The target is a prepilin-type cleavage/methylation domain-containing protein from Alphaproteobacteria: MILALGLILSLQAVTQARHAAAMAWEVRRAHTLLTHLMESAPRSFDEQQGDSDGFSWRVEVQLTGAERPVEVCRRSTTLTNIRSGRNYSAATLEACPPADPA

The starting design is a 91-residue minibinder: SEAVAIRLAAFFLNARRIMRENPDEYPGDDDIERGLKRMFPKFVKEFREETGNEEAVAELKRLYDAQMREIKRKGGKAFLKNPTLPVELNV

Computed backbone of the complex, before any changes:
């Protein structure tokens, strides 16, 4: 009785550790992609989107309303894991892109 | 708050613009850092006068200090190249 219960509890702990490790790996992959997109996405008001590394991603730039002394924009990036539907997001503040073609 | 972060972003972006326009005045990492430290007190004074809110001023200073630690870690020249300032990261 006691040995069988100890084995069941040990198997549950291993399963929980595997799930935690898989989640941690997904979070690390998501963070890596978010950082890359925030640094490399084109500086444009046009919405950008695509797929990478099992995530669907979207980048958009929004006016914050701050104009003095410089115009400040918020760039928002959203990832969605294509299989799980889990979302990840990040935002940063930057100088607004020019209205004219760059 | 996001409102405070936006005002701080305006400070750093304007400082970066000034430094890019005057490269001879800001040749090295240390010169850039010292320039930011020189410019910030005037901005705090103006921010305090405009908001009348010491809680917001305290938040502004906390966000400034966090950003200055990152600028020191990466180097002032990296600050001049980087067009973005992190506000919040949601995971």
């Amino acid at each position: 009785m006691i040995l069988a219960l100890g084995l069941i509890l040990s198997l549950q702990a291993v399963t929980q550790a595997r799930h935690a490790a898989a989640m941690a790996w997904e979070v690390r992959r998501a963070h890596t992609l978010l950082t890359h997109l925030m640094e490399s996405a084109p500086r444009s008001f046009d919405e950008q989107q695509g797929d990478s590394d099992g995530f669907s991603w979207r980048v958009e730039v929004q006016l914050t309303g701050a104009e003095r002394p410089v115009e400040v924009c918020r760039r928002s990036t959203t990832l969605t894991n294509i299989r799980s539907g889990r979302n990840y997001s990040a935002a940063t503040l930057e100088a607004c892109p020019p209205a004219d073609p760059a | 708050s996001e409102a405070v972060a936006i005002r701080l972003a305006a400070f750093f972006l304007n400082a970066r613009r000034i430094m890019r326009e005057n490269p001879d005045e800001y040749p090295g990492d240390d010169d850039i850092e010292r320039g930011l430290k020189r410019m910030f007190p005037k901005f705090v004074k103006e921010f305090r006068e405009e908001t009348g809110n010491e809680e917001a001023v305290a938040e502004l200073k906390r966000l400034y200090d966090a950003q200055m630690r990152e600028i020191k870690r990466k180097g002032g020249k990296a600050f001049l190249k980087n067009p973005t300032l992190p506000v919040e990261l949601n995971v």

The site centres on the target's strand from Tyr88 to Ala95, with Val72, Arg74 and a loop bearing Thr64, Pro69 and Val70 nearby. The binder's first helix covers the largely nonpolar surface around target Leu93, while a binder strand pairs with the target's backbone. All structures and binding effects here are computed predictions, and none comes from experiment.

Each variant is made from the parent, the best design so far, and compared with it. Substitutions are always in the binder.

## Variant 1

Problem: Glu2 forms a salt bridge with target Arg74, Ala10 grazes target Arg68, Pro69, Val70 and Val72, and Asn14 rests on target Pro69. What follows from Glu2 to Ser, Ala10 to Leu and Asn14 to Phe?

Solution: The variant ranks far worse and cannot be placed reliably on the target. Leucine may crowd the loop, and serine cannot form a salt bridge, but no single cause is isolated.

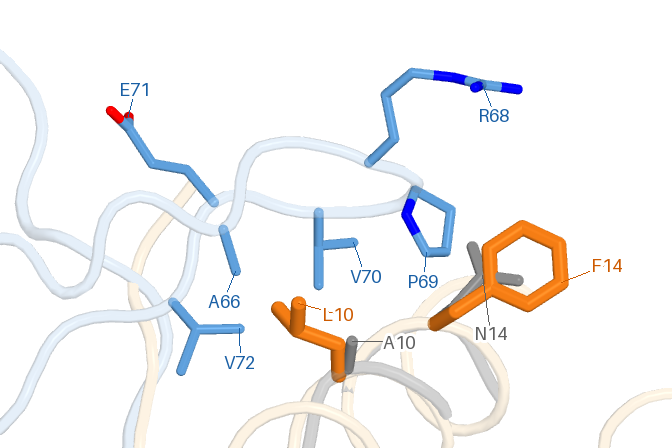
Asn14 to Phe and Ala10 to Leu are overlaid on the parent's pose near target Pro69, Val70 and Val72, with old side chains gray, new ones orange and target residues blue. Here and below, any dashes link polar atoms that lie close in one sampled model; only those that persist from model to model count as bonds in the text.

## Variant 2

Problem: Arg17 only brushes target Val70. Does Arg17 to Ala matter?

Solution: It is expected to hurt. Alanine has no lasting contact with the target, though so faint an original contact hardly explains the loss.

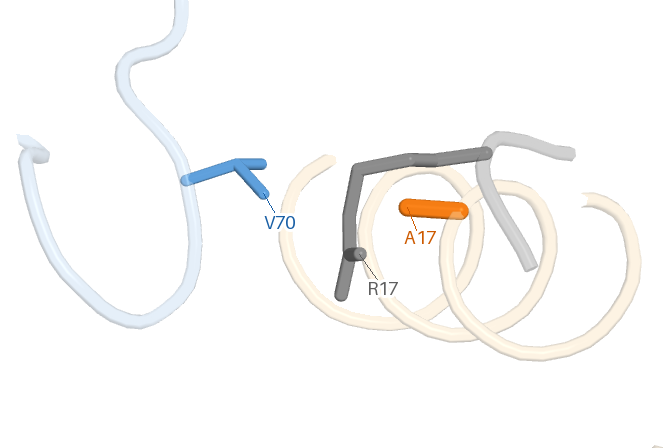
Arg17 to Ala is shown beside target Val70.

## Variant 3

Problem: Glu2 pairs with target Arg74, and Val87 lies against target Thr92 and Leu93. How do Glu2 to Arg and Val87 to Ile fare?

Solution: Together they rank worse. Arg2 puts a positive charge beside target Arg74, Ile87 only skims its neighbours, and binder Asn90 loses its backbone hydrogen bond to target Ser89. Repulsion, a poorer strand fit or both may outweigh binder Leu13's new contact with target Val72.

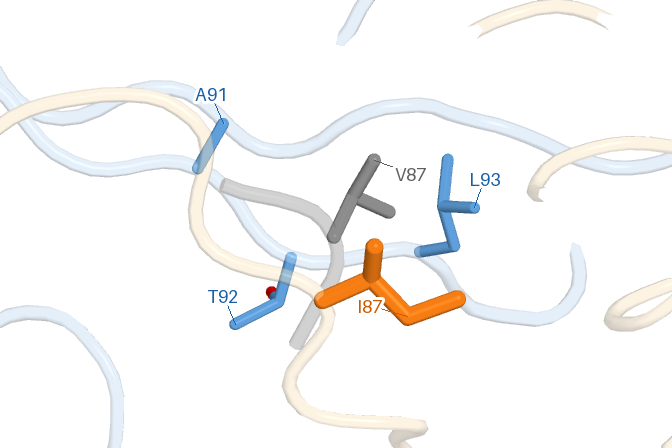
Val87 to Ile appears with target Ala91, Thr92 and Leu93.

## Variant 4

Problem: Pro86, in the binder's strand, lightly touches target Thr92. What does Pro86 to Leu do?

Solution: It ranks better and becomes the parent. Leu86 packs against target Leu93. The gain plausibly comes from this hydrophobic contact and from removing proline, whose ring restricts the backbone and suits strands poorly.

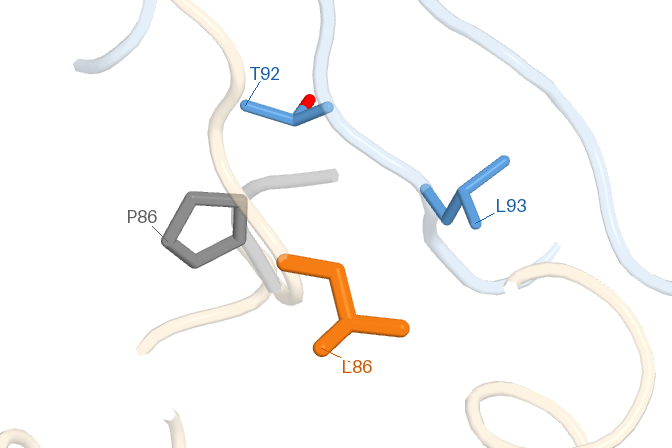
Pro86 to Leu is shown with target Thr92 and Leu93.

## Variant 5

Problem: Ala9, in the first helix, sits against target Leu93. What is the effect of Ala9 to Glu?

Solution: It is expected to hurt greatly, and no dependable bound arrangement emerges. The likely reason is that a larger, charged group must give up its surrounding water to fit against a hydrocarbon side chain.

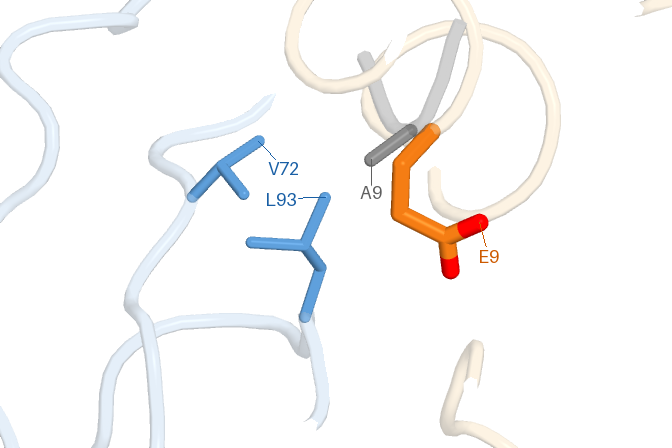
Ala9 to Glu is drawn near target Val72 and Leu93.

## Variant 6

Problem: Ile6 contacts target Thr64 and Leu93, and Ala9 shares the latter. What happens with Ile6 to Lys and Ala9 to His?

Solution: The pair ranks worse. Lys6 hydrogen-bonds to the backbone of target Thr64 and meets target Ala66, while His9 contacts target Val72, Leu93 and Glu94. Other contacts appear at target Glu39, but binder Glu2 loses its salt bridge and binder Leu13 trades target Val70 and Glu94 for Pro69. The polar replacements may shift the helix.

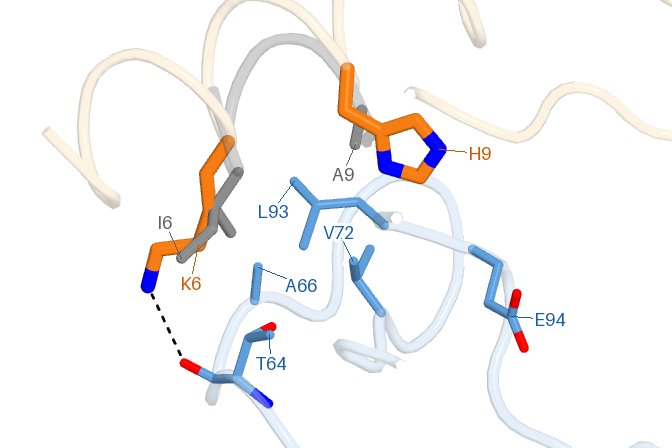
Ile6 to Lys and Ala9 to His appear among target Thr64, Ala66, Val72 and Leu93.

## Variant 7

Problem: Ile6 and Leu86 both touch target Leu93, while Asp30, in the second helix, has no regular target partner. How do Ile6 to Glu, Asp30 to Glu and Leu86 to Pro compare?

Solution: They rank far worse. Glu6 still lies against target Thr64 and Leu93, Glu30 stays unengaged, and Pro86 merely grazes target Ala91 and Thr92. Undoing the helpful leucine probably contributes, and charge on the nonpolar patch may add to the cost.

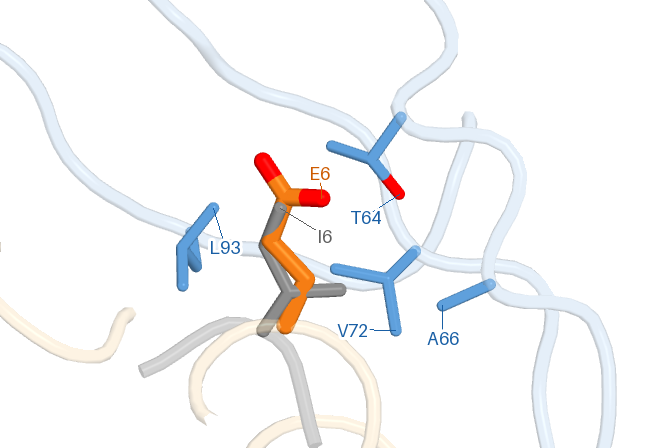
Ile6 to Glu is shown near target Thr64, Val72 and Leu93.

## Variant 8

Problem: Ala5 brushes target Leu93, Leu13 covers target Val70, Val72, Glu94 and Ala95, and Asn14 meets target Pro69. What comes of Ala5 to Arg, Leu13 to Met and Asn14 to Ser?

Solution: The combination is expected to hurt badly. Arg5 and Ser14 keep the old contacts, while Met13 loses target Val72. Leucine's branched shape may fit better, but the contacts leave so large a drop unexplained, especially as binder Glu88 gains a salt bridge to target Arg74.

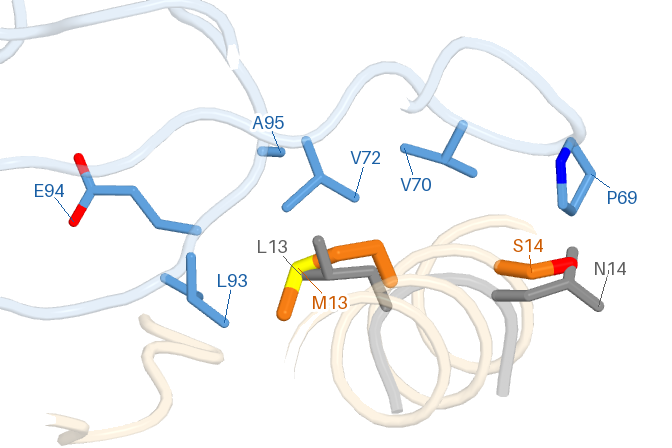
Leu13 to Met and Asn14 to Ser appear with target Pro69, Val70, Val72 and Ala95.

## Variant 9

Problem: Asn90 shares a backbone hydrogen bond with target Ser89. What does Asn90 to Ala change?

Solution: The variant ranks worse. The bond disappears, and binder Val91 loses contact with target Val27 and Tyr88. Alanine has the same backbone groups, so the effect is presumably indirect, with asparagine helping to seat the strand's end.

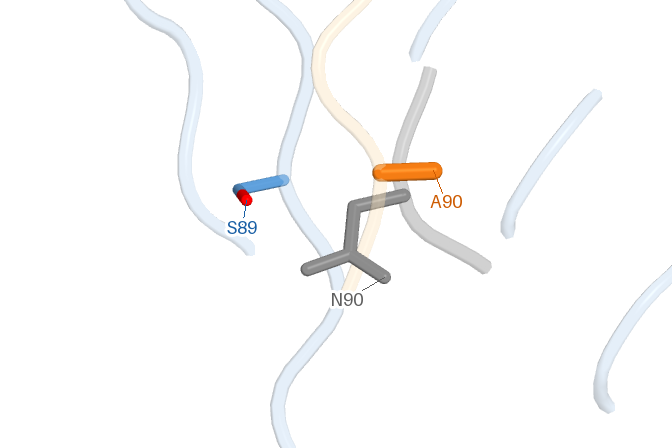
Asn90 to Ala is drawn beside target Ser89.

## Variant 10

Problem: Asn14 rests on target Pro69, and Leu85 bonds backbone to backbone with target Leu93. Where do Asn14 to Met and Leu85 to Met lead?

Solution: They rank better, and both pass into the new parent. Met14 reaches target Val70 as well as Pro69, and Met85 keeps the backbone bond. Binder Thr84 meets target Glu94, and binder Glu88 gains a salt bridge to target Arg74 and a hydrogen bond to target Ser89. Broader loop contact or a better-seated strand could be responsible.

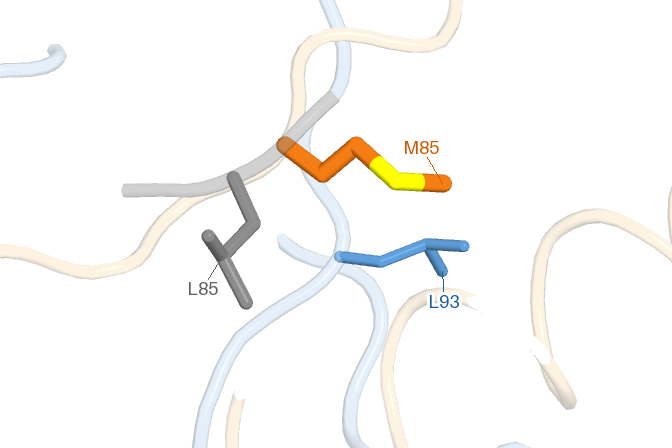
Leu85 to Met is shown with target Leu93.

## Variant 11

Problem: Met14 covers target Pro69 and Val70, Glu88 engages target Arg74, Ser89 and Ala91, and Val91 meets target Val27, His31 and Tyr88. What about Met14 to Phe, Glu88 to Gln and Val91 to Ile?

Solution: They rank about the same, so the parent stays. Phe14 loses target Val70, Gln88 swaps the salt bridge for a hydrogen bond and releases target Ser89, and Ile91 adds target Leu34. Gains and losses may cancel.

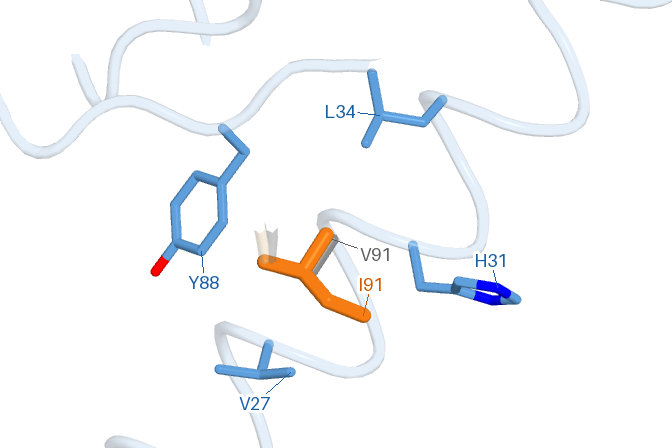
Val91 to Ile appears among target Val27, His31, Leu34 and Tyr88.

## Variant 12

Problem: Met14 lies on target Pro69 and Val70. In the loop before the binder's strand, Pro83 grazes target Leu93 and Thr84 contacts target Glu94. How do Met14 to Asn, Pro83 to Phe and Thr84 to Ala fare?

Solution: The set is expected to help and is carried forward. Asn14 retains only target Pro69, Phe83 skims target Leu93 and Glu94, and Ala84 settles on target Thr92. Binder Ile6 loses target Val72. These contacts offer no clear explanation, although replacing proline may let the loop relax.

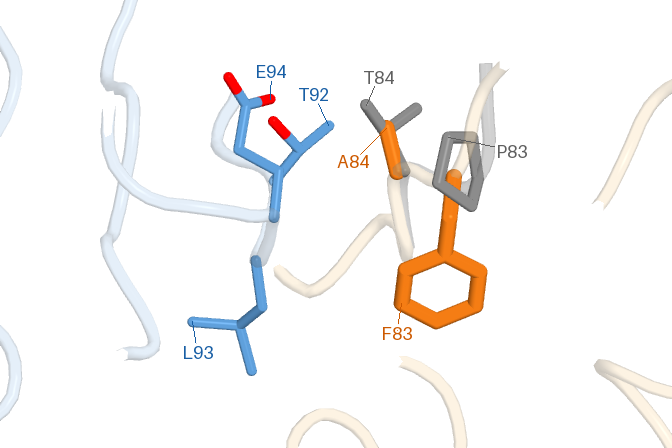
Thr84 to Ala and Pro83 to Phe are shown with target Thr92, Leu93 and Glu94.

## Variant 13

Problem: Ala84 now sits against target Thr92. What is the effect of Ala84 to Gly?

Solution: The ranking hardly moves, and alanine stays. Gly84 only brushes target Leu93 and Glu94, but binder Ile6 regains target Val72 and binder Met85 packs against target Leu93, perhaps making up for the missing methyl group.

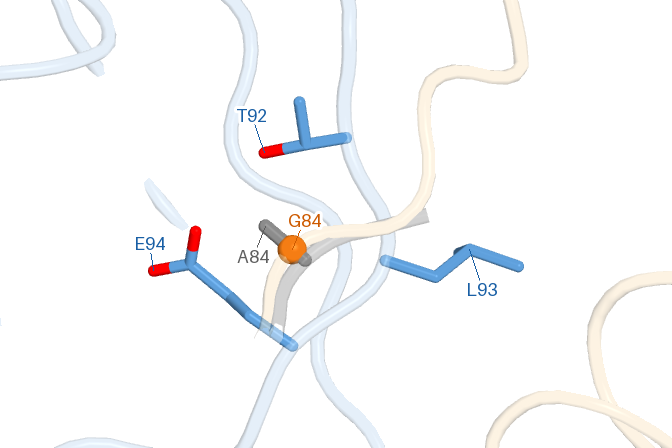
Ala84 to Gly is drawn near target Thr92, Leu93 and Glu94.

## Variant 14

Problem: Phe83 makes glancing contact with target Leu93 and Glu94. What does Phe83 to Trp do?

Solution: It is expected neither to help nor to hurt, and is not kept. Tryptophan touches the same residues just as lightly, suggesting that the larger ring finds little extra surface to cover.

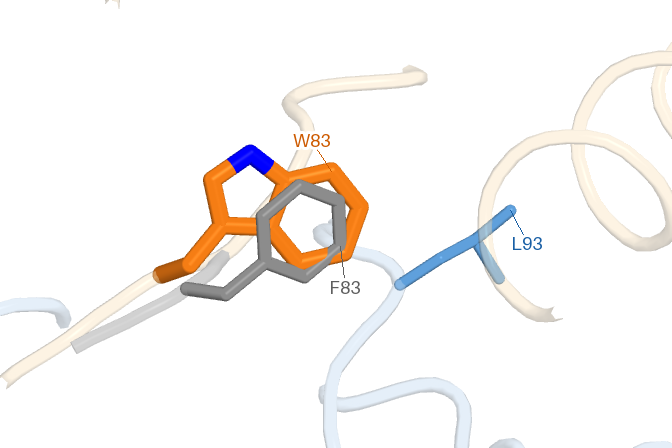
Phe83 to Trp appears beside target Leu93.

## Variant 15

Problem: Glu88 has a salt bridge to target Arg74, a hydrogen bond to target Ser89, and both packing and backbone pairing with target Ala91. How does Glu88 to Lys compare?

Solution: It ranks about level with the parent, which is retained. Lys88 loses the first two interactions but keeps both with target Ala91. Strand pairing therefore seems to matter more than charge here.

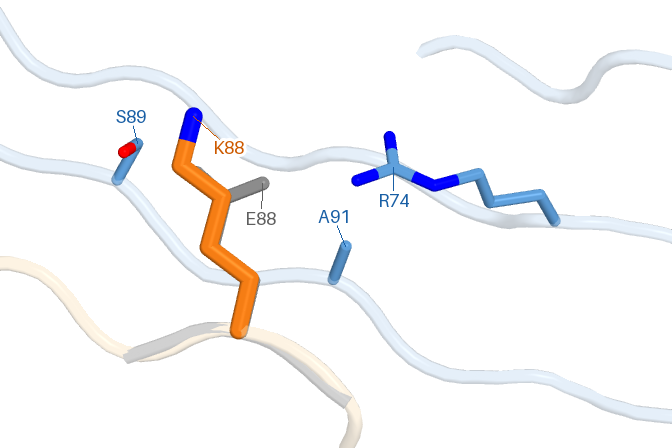
Glu88 to Lys is shown with target Arg74, Ser89 and Ala91.

## Variant 16

Problem: Ile6 lies against target Thr64 and Leu93. What follows from Ile6 to Thr?

Solution: The variant ranks much the same, and isoleucine remains. Thr6 keeps target Thr64 and exchanges target Leu93 for Val72. Like isoleucine, threonine is uncharged and branches near the backbone, which may be why it fits.

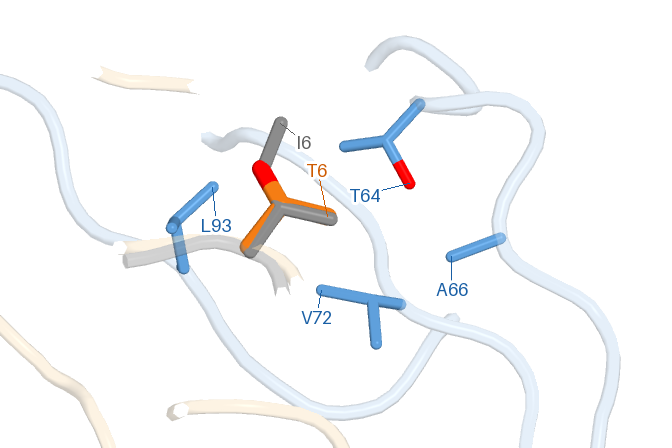
Ile6 to Thr appears among target Thr64, Val72 and Leu93.

## Variant 17

Problem: Glu2 packs and pairs its charge with target Arg74, while Asn14 touches target Pro69. What happens with Glu2 to Tyr and Asn14 to Phe?

Solution: Little change is expected, and neither is adopted. Tyr2 hydrogen-bonds to target Arg74 and lies against both it and target Leu93, while Phe14 spans target Pro69 and Val70. These contacts may compensate for the salt bridge.

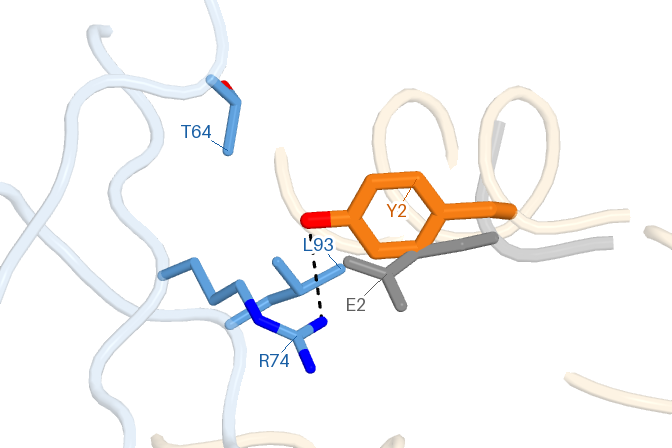
Glu2 to Tyr is drawn with target Thr64, Arg74 and Leu93.

## Variant 18

Problem: Glu2 pairs with target Arg74, Ala84 meets target Thr92, and Asn90 bonds to target Ser89 through backbone and side chain. What results from Glu2 to Leu, Ala84 to Ile and Asn90 to Ala?

Solution: The variant ranks worse. Leu2 scarcely reaches target Arg74, Ala90 keeps only the backbone bond, and binder Glu88 loses its bond to target Ser89. These polar losses may outweigh gains such as Ile84's added contact with target Glu94.

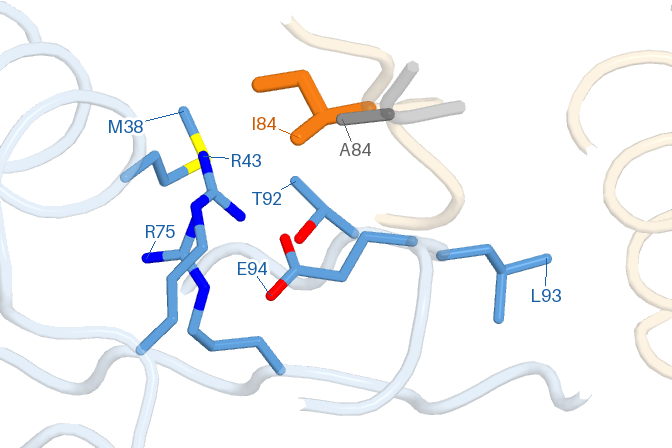
Ala84 to Ile is shown near target Met38, Thr92 and Glu94.

## Variant 19

Problem: Arg20, in the first helix, has no persistent target contact. Does Arg20 to Leu matter?

Solution: It ranks about the same, leaving the parent in place. Leu20 also finds no partner, probably because it lies outside the interface. Binder Val91 loses target His31 without evident cost.

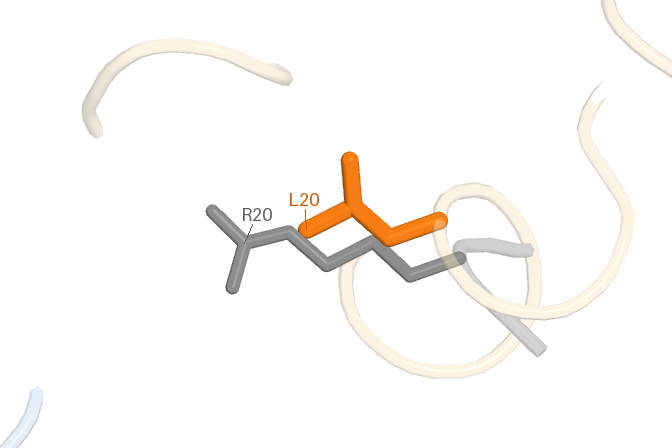
Arg20 to Leu is shown with no target residue near enough to draw.

## What the target favors

The best design is variant 12: SEAVAIRLAAFFLNARRIMRENPDEYPGDDDIERGLKRMFPKFVKEFREETGNEEAVAELKRLYDAQMREIKRKGGKAFLKNFAMLVELNV

It ranks far better than the start and has a confidently predicted interface. It carries Pro83 to Phe, Thr84 to Ala, Leu85 to Met and Pro86 to Leu, of which only the last is tested alone.

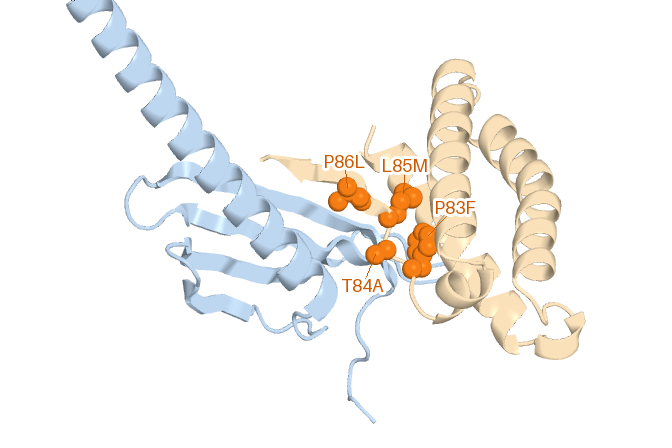
The final complex shows the target in pale blue, the binder in pale orange and the side chains changed from the start as orange spheres.

On the binder's helix, the predictions favor uncharged side chains over target Val70, Val72 and Leu93: isoleucine or threonine at 6, a small alanine at 9 and probably leucine at 13. Position 2 appears to need a polar partner for target Arg74, such as glutamate or tyrosine. Position 14 accepts varied side chains, and Arg17 is preferred to alanine for unclear reasons.

Along the binder's strand, they favor backbone pairing from positions 85, 87, 88 and 90 to target Leu93, Ala91 and Ser89, supported by binder Leu86, Val87 and Asn90 and a hydrophobic residue at 91. The charge at 88 seems dispensable.

They disfavor glutamate at 9, proline at 86 and alanine at 90. Less certainly, since the evidence comes from combined substitutions, they also disfavor charge at 6 and arginine at 2.